# Editing a nanobody against the DnaJB2 J domain

The target is the J domain of human DnaJ homolog subfamily B member 2 (DnaJB2).

Target sequence: ASYYEILDVPRSASADDIKKAYRRKALQWHPDKNPDNKEFAEKKFKEVAEAYEVLSDKHKREIYDRYGRE

Starting nanobody, numbered sequentially rather than by an antibody scheme: DVQLVESGGGLVQPGGSLRLSCAASGFTFSSYTMGWFRQAPGKEREFIGAIDRSGDFTYYAISERGRFTISRDNSKNTLYLQMNSLRPEDTAVYYCAAVSDEGFFGIFEEDYDYWGQGTLVTVSS

A model of the two together, with the target as the first chain:
């Protein structure tokens, strides 16, 4: 899944939209909120954090949009 | 009063190692997600990584994978950063930080509520 899909935002999302999506998704998948599914939640959380780290940086986002995760 | 005090910084040769400590007081350390940041001269403060309140979950910035390890000892109210294979580019003031929000896992500077004063690491031959 693309980073945009991971954050549930459109490809046109603004930086502010991406930050809001991260805050929502990070809370959803926090291990403390998923005690019966910790391993899966940690995996999803790392995907969400990585998506945010890349999409919130203009340069990293441009590279990602062109080449994907690689 | 919340206090975070970093220690363990100093001068180290390229390829060397350092372990930084962050002693915490004035709050329930085990309730907080903790992070490490650094700021090189003339640059913005940069996220290194963070560890959840239990210590079971860590996330490292994509650019900092493999050389740094974050751990915590909740019985000693202490956060650690083990830095290996140090390079001159790692020269910076290193900060520990804490998020008071119910286990919110911050990866940007504005996500953190409490900050230490920093400890200087200089990597030079």
């Amino acid at each position: 899944a693309s980073y945009y899909e991971i954050l549930d935002v459109p490809r046109s999302a603004s930086a502010d939209d991406i930050k809001k999506a991260y805050r929502r998704k990070a809370l959803q998948w926090h291990p403390d909120k998923n005690p019966d599914n910790k391993e899966f939640a940690e995996k999803k959380f790392k995907e969400v954090a990585e998506a945010y780290e890349v999409l919130s940086d203009k340069h990293k986002r441009e590279i990602y949009d062109r080449y994907g995760r690689e | 009063d919340v206090q975070l005090v970093e220690s363990g910084g100093g001068l180290v040769q390229p390829g060397g190692s350092l372990r930084l400590s962050c002693a915490a007081s004035g709050f329930t350390f085990s309730s907080y997600t903790m992070g490490w940041f650094r700021q090189a001269p003339g640059k913005e403060r940069e996220f290194i990584g963070a560890i959840d309140r239990s210590g079971d979950f860590t996330y490292y910035a994509i650019s900092e994978r493999g050389r740094f390890t974050i751990s915590r000892d909740n019985s000693k109210n202490t956060l650690y950063l083990q830095m290996n294979s140090l390079r001159p580019e790692d020269t910076a003031v290193y900060y520990c930080a804490a998020v008071s929000d119910e286990g919110f896992f911050g990866i940007f500077e504005e996500d953190y509520d409490y900050w230490g004063q920093g400890t200087l690491v200089t990597v030079s031959s």

All structures and binding outcomes here are computed predictions, not measurements.

1. The first variant changes the binder's phenylalanine 57 to tryptophan in CDR2, along with phenylalanine 108 to threonine and aspartate 111 to threonine in CDR3. Predicted affinity falls. In the starting design, Phe57 lies against the target's Pro31, Glu42, Phe45 and Lys46, Phe108 meets its Tyr52 and Ser56, and Asp111 forms a salt bridge with its Arg23. The variant cannot be placed reliably on the target, and no single edit can be blamed. The starting design remains the parent sequence, the best so far and the base for further edits.

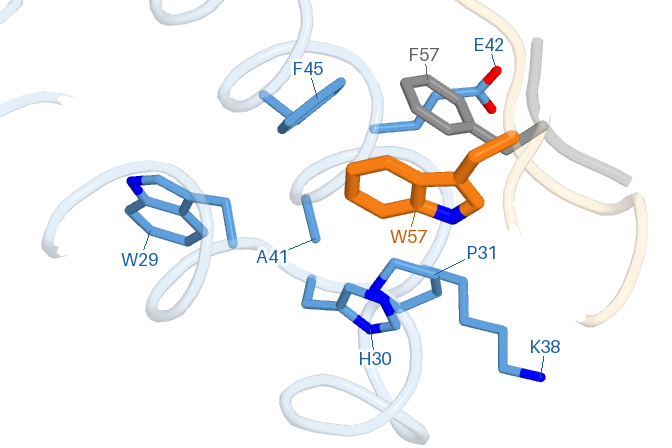
Phenylalanine 57 to tryptophan, with the old side chain in gray, the new one in orange, and target residues including Pro31, Glu42 and Phe45 in blue. Throughout, dashed lines are the polar contacts of just the one model drawn; the text counts only contacts that most of the models share.

2. Changing aspartate 52 to asparagine in CDR2 leaves predicted affinity about the same. Asp52 has no steady partner on the target, whereas the neutral amide of Asn52 forms a hydrogen bond with target Asp32. The binder's Asp56 also comes close to the like-charged target Glu42, which may offset the gain. The edit is not kept.

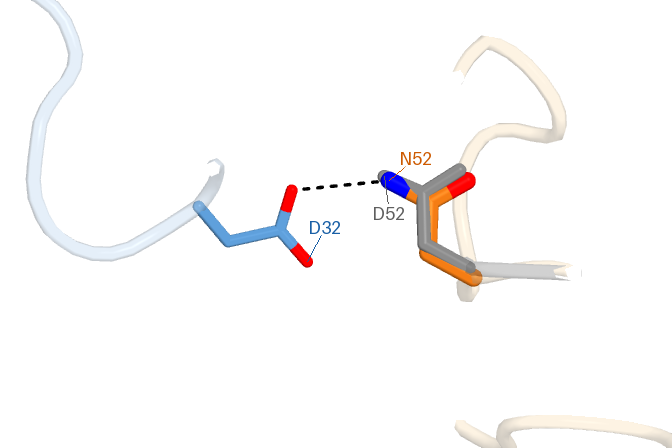
Aspartate 52 to asparagine, beside target Asp32.

3. The edit of glutamate 110 to leucine, in CDR3, is expected to give a weaker binder. Glu110 forms a salt bridge with target Lys19, which an uncharged leucine cannot do. Losing that pairing is a plausible cause, though the variant's position is too uncertain to show what Leu110 does. The parent sequence keeps its glutamate.

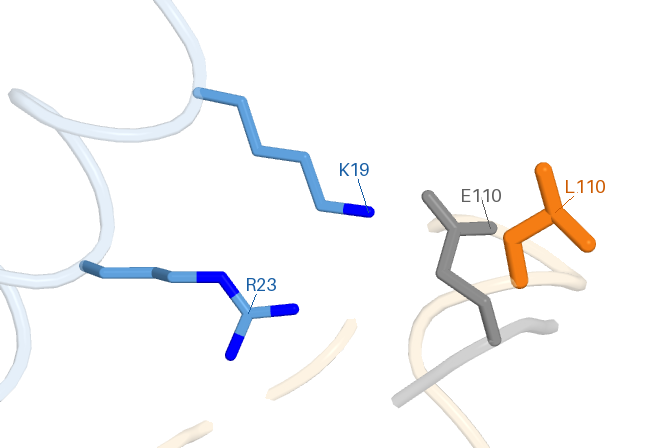
Glutamate 110 to leucine, with target Lys19 and Arg23.

4. This variant combines phenylalanine 57 to lysine and tyrosine 59 to glycine in CDR2 with phenylalanine 105 to valine in CDR3. It is expected to be a far weaker binder and is dropped. In the parent sequence, Phe57 and Phe105 both rest against target Phe45, while Tyr59 covers target Ala49 and hydrogen-bonds to Glu53. No dependable arrangement emerges for the variant. Removing these aromatic rings probably strips away much of the buried surface, but their separate shares are unknown.

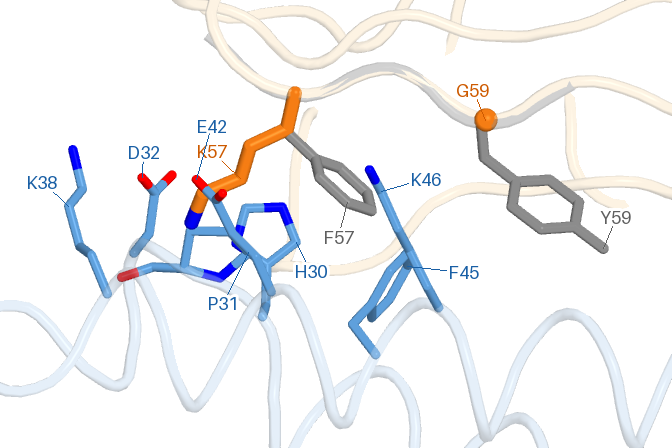
Phenylalanine 57 to lysine and tyrosine 59 to glycine, overlaid on the parent sequence's pose near target Pro31, Glu42, Phe45 and Lys46.

5. With the edit of phenylalanine 108 to isoleucine in CDR3, predicted affinity rises. The phenylalanine touches target Tyr52 and Ser56; the isoleucine keeps Tyr52 and reaches Lys19, Tyr22 and Arg23 on another helix. Elsewhere, the binder's Tyr59 gains contact with target Phe45, and its Glu110 gains a salt bridge to target Arg23. A compact, branched hydrophobic side chain seems to fit between these helices better than a flat ring. This variant becomes the parent sequence.

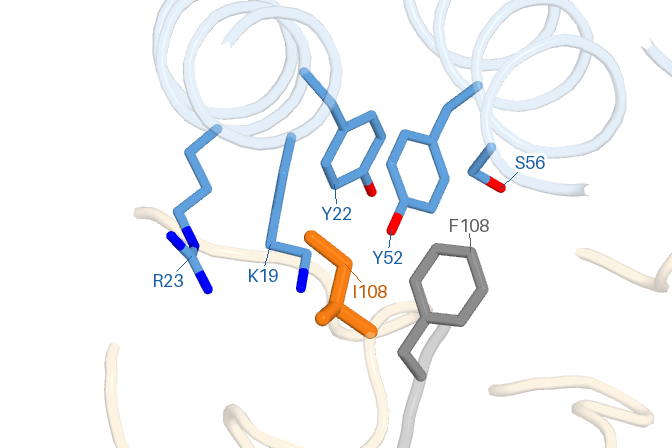
Phenylalanine 108 to isoleucine, among target Lys19, Tyr22, Arg23, Tyr52 and Ser56.

6. Changing phenylalanine 104 to tryptophan in CDR3 makes little difference to predicted affinity. Phe104 leans on target Arg23, while Trp104 only grazes target His30. Since the Arg23 contact disappears at no clear cost, it probably contributes little. Phe104 stays.

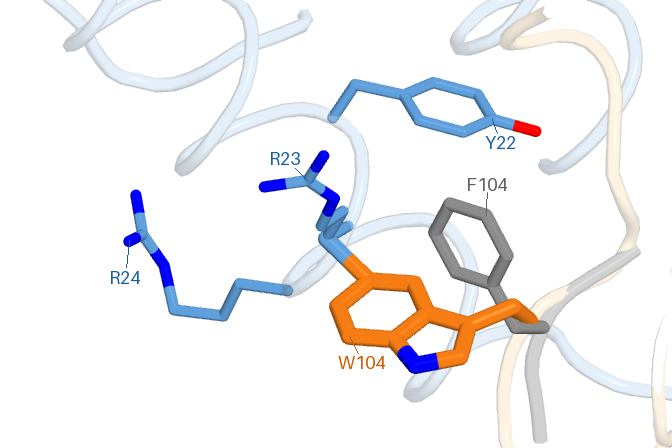
Phenylalanine 104 to tryptophan, with target Tyr22, Arg23 and Arg24.

7. The next edit is tyrosine 59 to arginine in CDR2, and predicted affinity falls sharply. Tyr59 lies along a target helix, touching Phe45, Lys46, Ala49 and Glu53, with hydrogen bonds to Glu53 and the backbone of Glu50. Arginine could in principle pair with those glutamates, yet the variant has no reliable placement. A flexible, charged chain is probably a poor substitute for a rigid ring tipped with a hydroxyl. The parent sequence is unchanged.

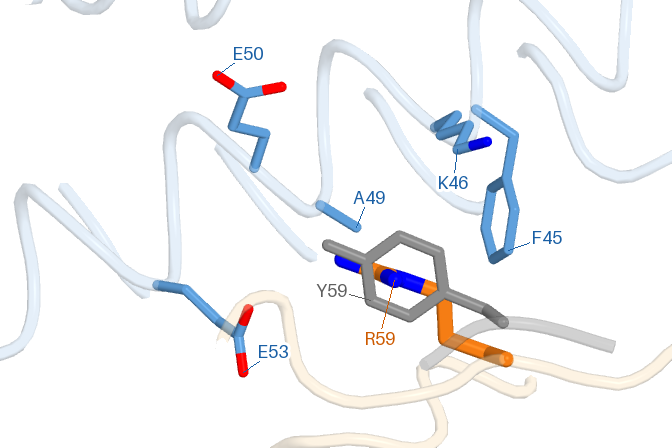
Tyrosine 59 to arginine, alongside target Phe45, Lys46, Ala49, Glu50 and Glu53.

8. After changing arginine 53 to lysine in CDR2, predicted affinity holds steady. Either residue forms a salt bridge with target Asp32, so the shape of the positive group seems unimportant here. The binder's Arg65 gains a salt bridge to target Glu50, while its Tyr59 loses packing against target Phe45 and Glu53. The edit is not carried forward.

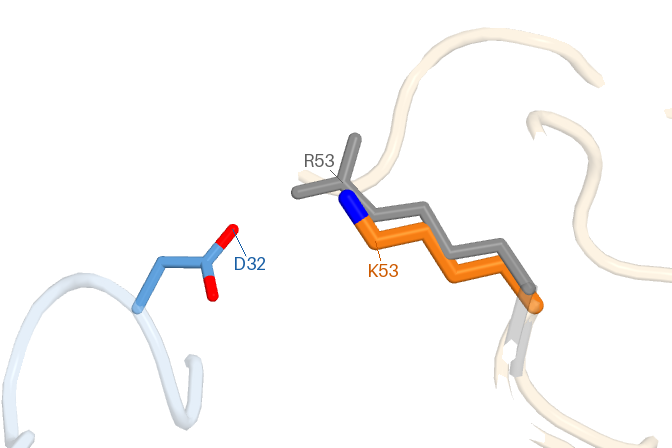
Arginine 53 to lysine, next to target Asp32.

9. A variant that changes phenylalanine 105 to leucine in CDR3 is expected to bind about as well as the parent sequence. Phe105 sits against target Phe45 and makes a backbone hydrogen bond with target Tyr22, whereas Leu105 only brushes Tyr22. The contacts do not explain why this costs so little. Phe105 is retained.

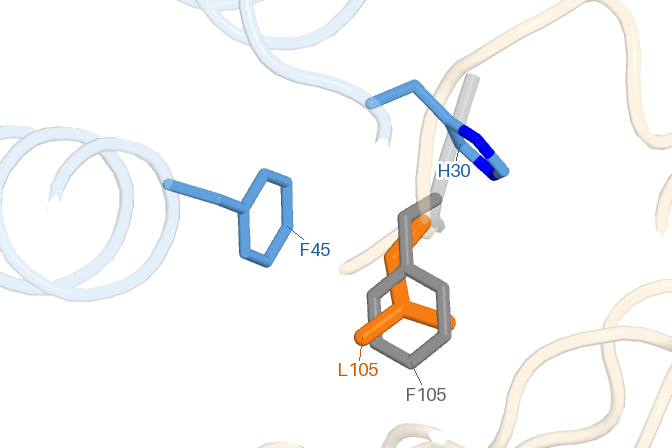
Phenylalanine 105 to leucine, with target His30 and Phe45.

10. Changing isoleucine 107 to tryptophan in CDR3 yields what is expected to be a weaker binder. Ile107 nestles among target Tyr22, Ala49 and Tyr52, and Trp107 keeps those partners while adding Glu53. However, the binder's Tyr59 loses its hydrogen bond and packing with Glu53, and its Glu110 loses packing against target Lys19. The bulky ring appears to gain contact at the expense of other residues. The variant is set aside.

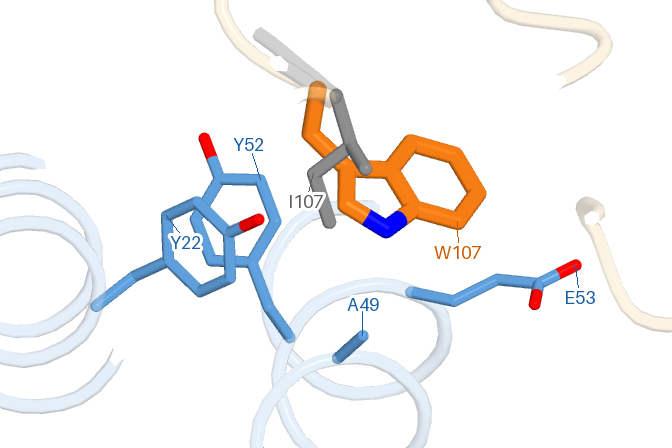
Isoleucine 107 to tryptophan, among target Tyr22, Ala49, Tyr52 and Glu53.

11. With the edit of tyrosine 59 to glutamine in CDR2, predicted affinity falls. Gln59 still touches target Lys46 and Ala49, but lacks the tyrosine's contact with Phe45 and its hydrogen bonds to Glu50 and Glu53. A new backbone hydrogen bond between binder Thr58 and target Lys46 apparently does not make up the difference. As with arginine, a flexible polar chain seems unable to do the ring's job, and Tyr59 stays.

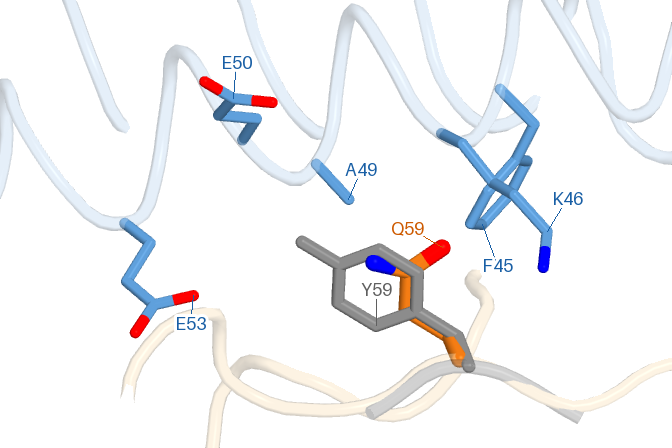
Tyrosine 59 to glutamine, alongside target Phe45, Lys46, Ala49, Glu50 and Glu53.

12. Changing glutamate 102 to leucine in CDR3 leaves predicted affinity essentially level. Glu102 makes only glancing contact with target His30, and Leu102 is similarly marginal near target Leu27 and Lys33, so the added hydrophobic surface probably finds little to cover. Binder Arg65 gains a salt bridge to target Glu50, while Tyr59 loses touch with target Phe45. The edit is not kept.

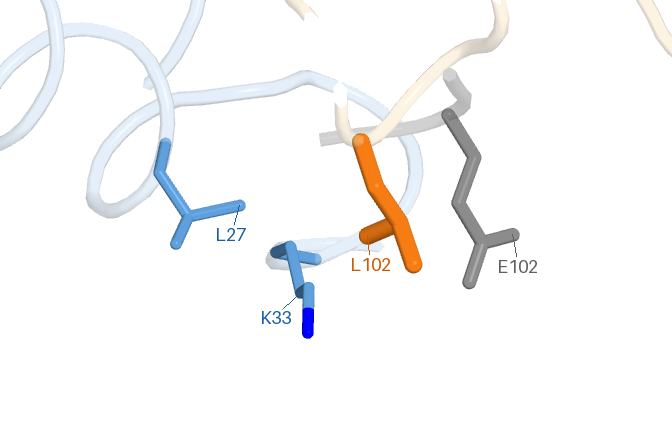
Glutamate 102 to leucine, with target Leu27 and Lys33.

13. The CDR2 edit of aspartate 52 to asparagine returns, now in a parent sequence carrying Ile108. The variant is expected to be a stronger binder and becomes the parent sequence. Here Asp52 sits close to target Asp32, so the amide replaces a repulsion with a hydrogen bond and close packing. Binder Asp56 also gains a salt bridge to target Lys38, although it moves near Asp32. The parent sequence for variant 2 shows no such repulsion at position 52, which may be why the same edit fares differently.

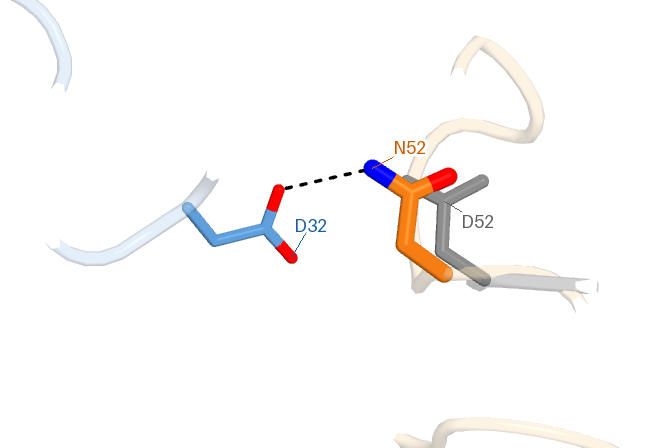
Aspartate 52 to asparagine, shown with target Asp32.

14. Changing phenylalanine 57 to glutamate in CDR2 makes predicted affinity fall steeply. The ring's contacts with target Pro31, Glu42, Phe45 and Lys46 give way to a negative charge beside Glu42. The hydrogen bond from binder Asn52 to target Asp32 disappears too. Lost hydrophobic packing and new repulsion probably both contribute, and the parent sequence keeps Phe57.

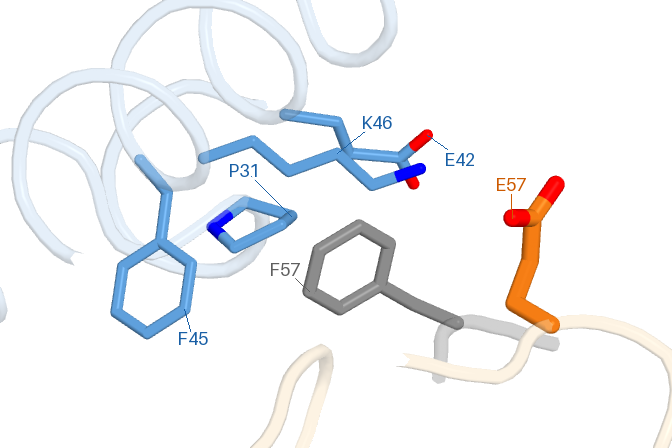
Phenylalanine 57 to glutamate, among target Pro31, Glu42, Phe45 and Lys46.

15. The edit of aspartate 101 to glutamate in CDR3 has no clear effect on predicted affinity. Asp101 lies near the like-charged target Asp32, while the longer Glu101 just reaches target Lys33. Any relief may be cancelled by the loss of the salt bridge between binder Glu110 and target Arg23. Asp101 remains.

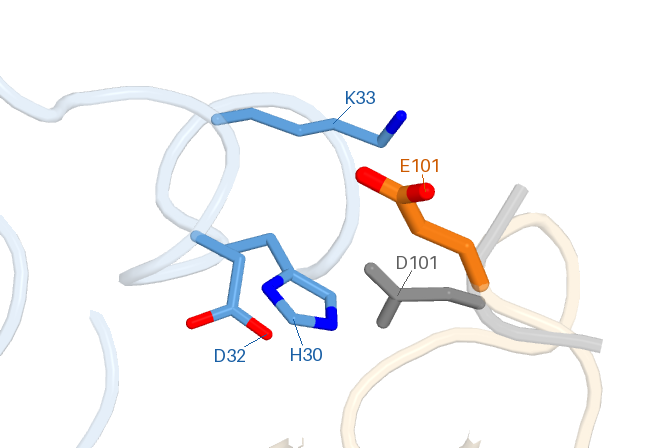
Aspartate 101 to glutamate, with target His30, Asp32 and Lys33.

16. This variant changes isoleucine 107 to histidine, isoleucine 108 to leucine and aspartate 111 to glutamate, all in CDR3. Predicted affinity rises, and it becomes the parent sequence. His107 keeps the packing against target Tyr22, Ala49 and Tyr52 and adds hydrogen bonds to Tyr22 and Glu53. Leu108 has the same partners as Ile108, and Glu111 preserves the salt bridge to target Arg23. At the target's loop, binder Arg53 trades its salt bridge with Asp32 for a backbone hydrogen bond, binder Glu102 gains a backbone hydrogen bond with Lys33, and the binder's Asp56 and Asp101 no longer crowd Asp32. Position 107 shows the clearest local change, but the benefit cannot be assigned to any one edit.

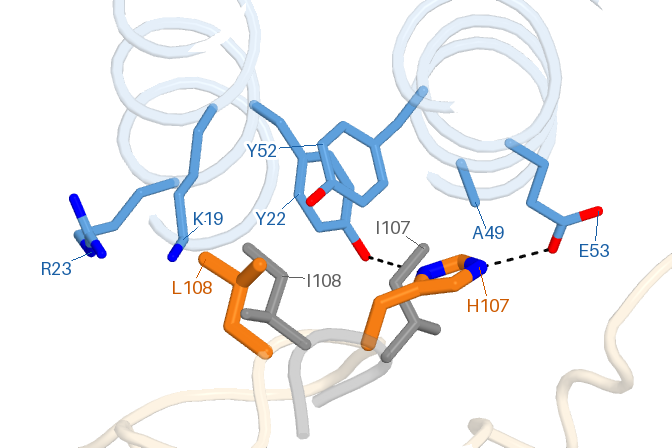
Isoleucine 107 to histidine and isoleucine 108 to leucine, with target Lys19, Tyr22, Arg23, Ala49, Tyr52 and Glu53.

17. Changing histidine 107 to lysine in CDR3 is expected to give a much weaker binder. Lys107 forms a salt bridge with target Glu53 and still touches Tyr22 and Tyr52, but loses the histidine's contact with Ala49 and its side-chain hydrogen bond to Tyr22. Binder Tyr59 also loses packing against Glu53, while Arg53 regains its salt bridge to target Asp32. A snug fit seems to matter more here than charge pairing, and His107 stays.

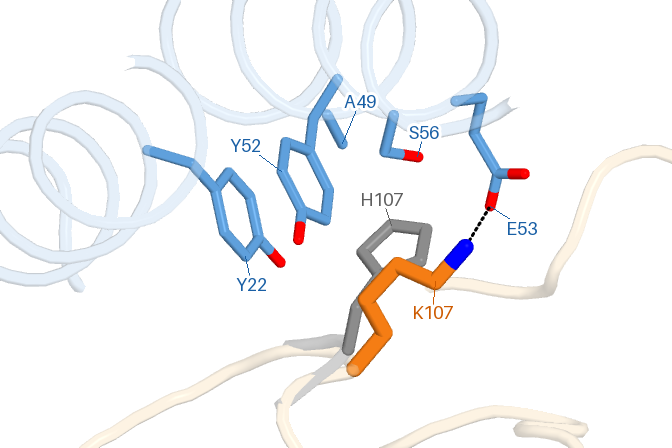
Histidine 107 to lysine, among target Tyr22, Ala49, Tyr52, Glu53 and Ser56.

The best design overall is variant 16, which is expected to be a far stronger binder than the starting nanobody. It carries aspartate 52 to asparagine, isoleucine 107 to histidine, phenylalanine 108 to leucine (by way of isoleucine) and aspartate 111 to glutamate.

Final sequence: DVQLVESGGGLVQPGGSLRLSCAASGFTFSSYTMGWFRQAPGKEREFIGAINRSGDFTYYAISERGRFTISRDNSKNTLYLQMNSLRPEDTAVYYCAAVSDEGFFGHLEEEYDYWGQGTLVTVSS

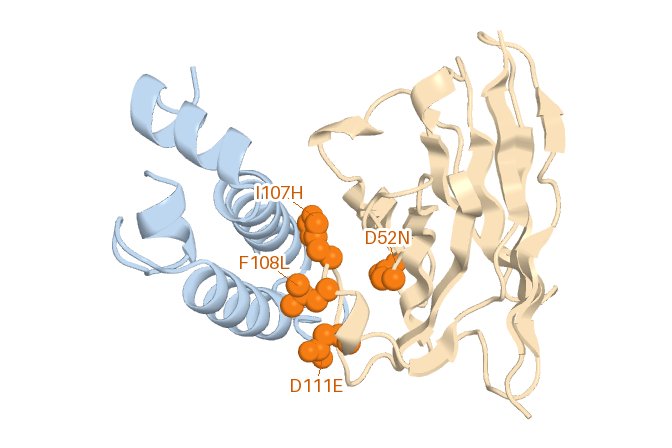
The whole final complex, with the target in pale blue, the binder in pale orange and the side chains that differ from the start as orange spheres.

For this target, the predictions favor an aromatic anchor in CDR2. The binder's Phe57 covers the patch around target Pro31 and Phe45, and its Tyr59 continues along the helix to hydrogen-bond with Glu53. In CDR3 they favor medium-sized side chains against target Tyr22 and Tyr52: isoleucine or leucine at 108, and at 107 a residue that reaches Ala49 without disturbing Tyr59, as histidine does in the best design.

Around that core, the predictions favor matched charges. Acidic binder residues at 110 and 111 face target Lys19 and Arg23, and a neutral hydrogen-bond donor at 52 suits target Asp32, though its benefit depends on the surrounding sequence. Binder positions 53, 101, 102, 104 and 105 tolerate the single edits tried. The changes to avoid, according to the predictions, are replacing the rings at 57 or 59 with flexible polar or charged chains, putting tryptophan or lysine at 107, and trading the acid at 110 for a hydrophobic side chain.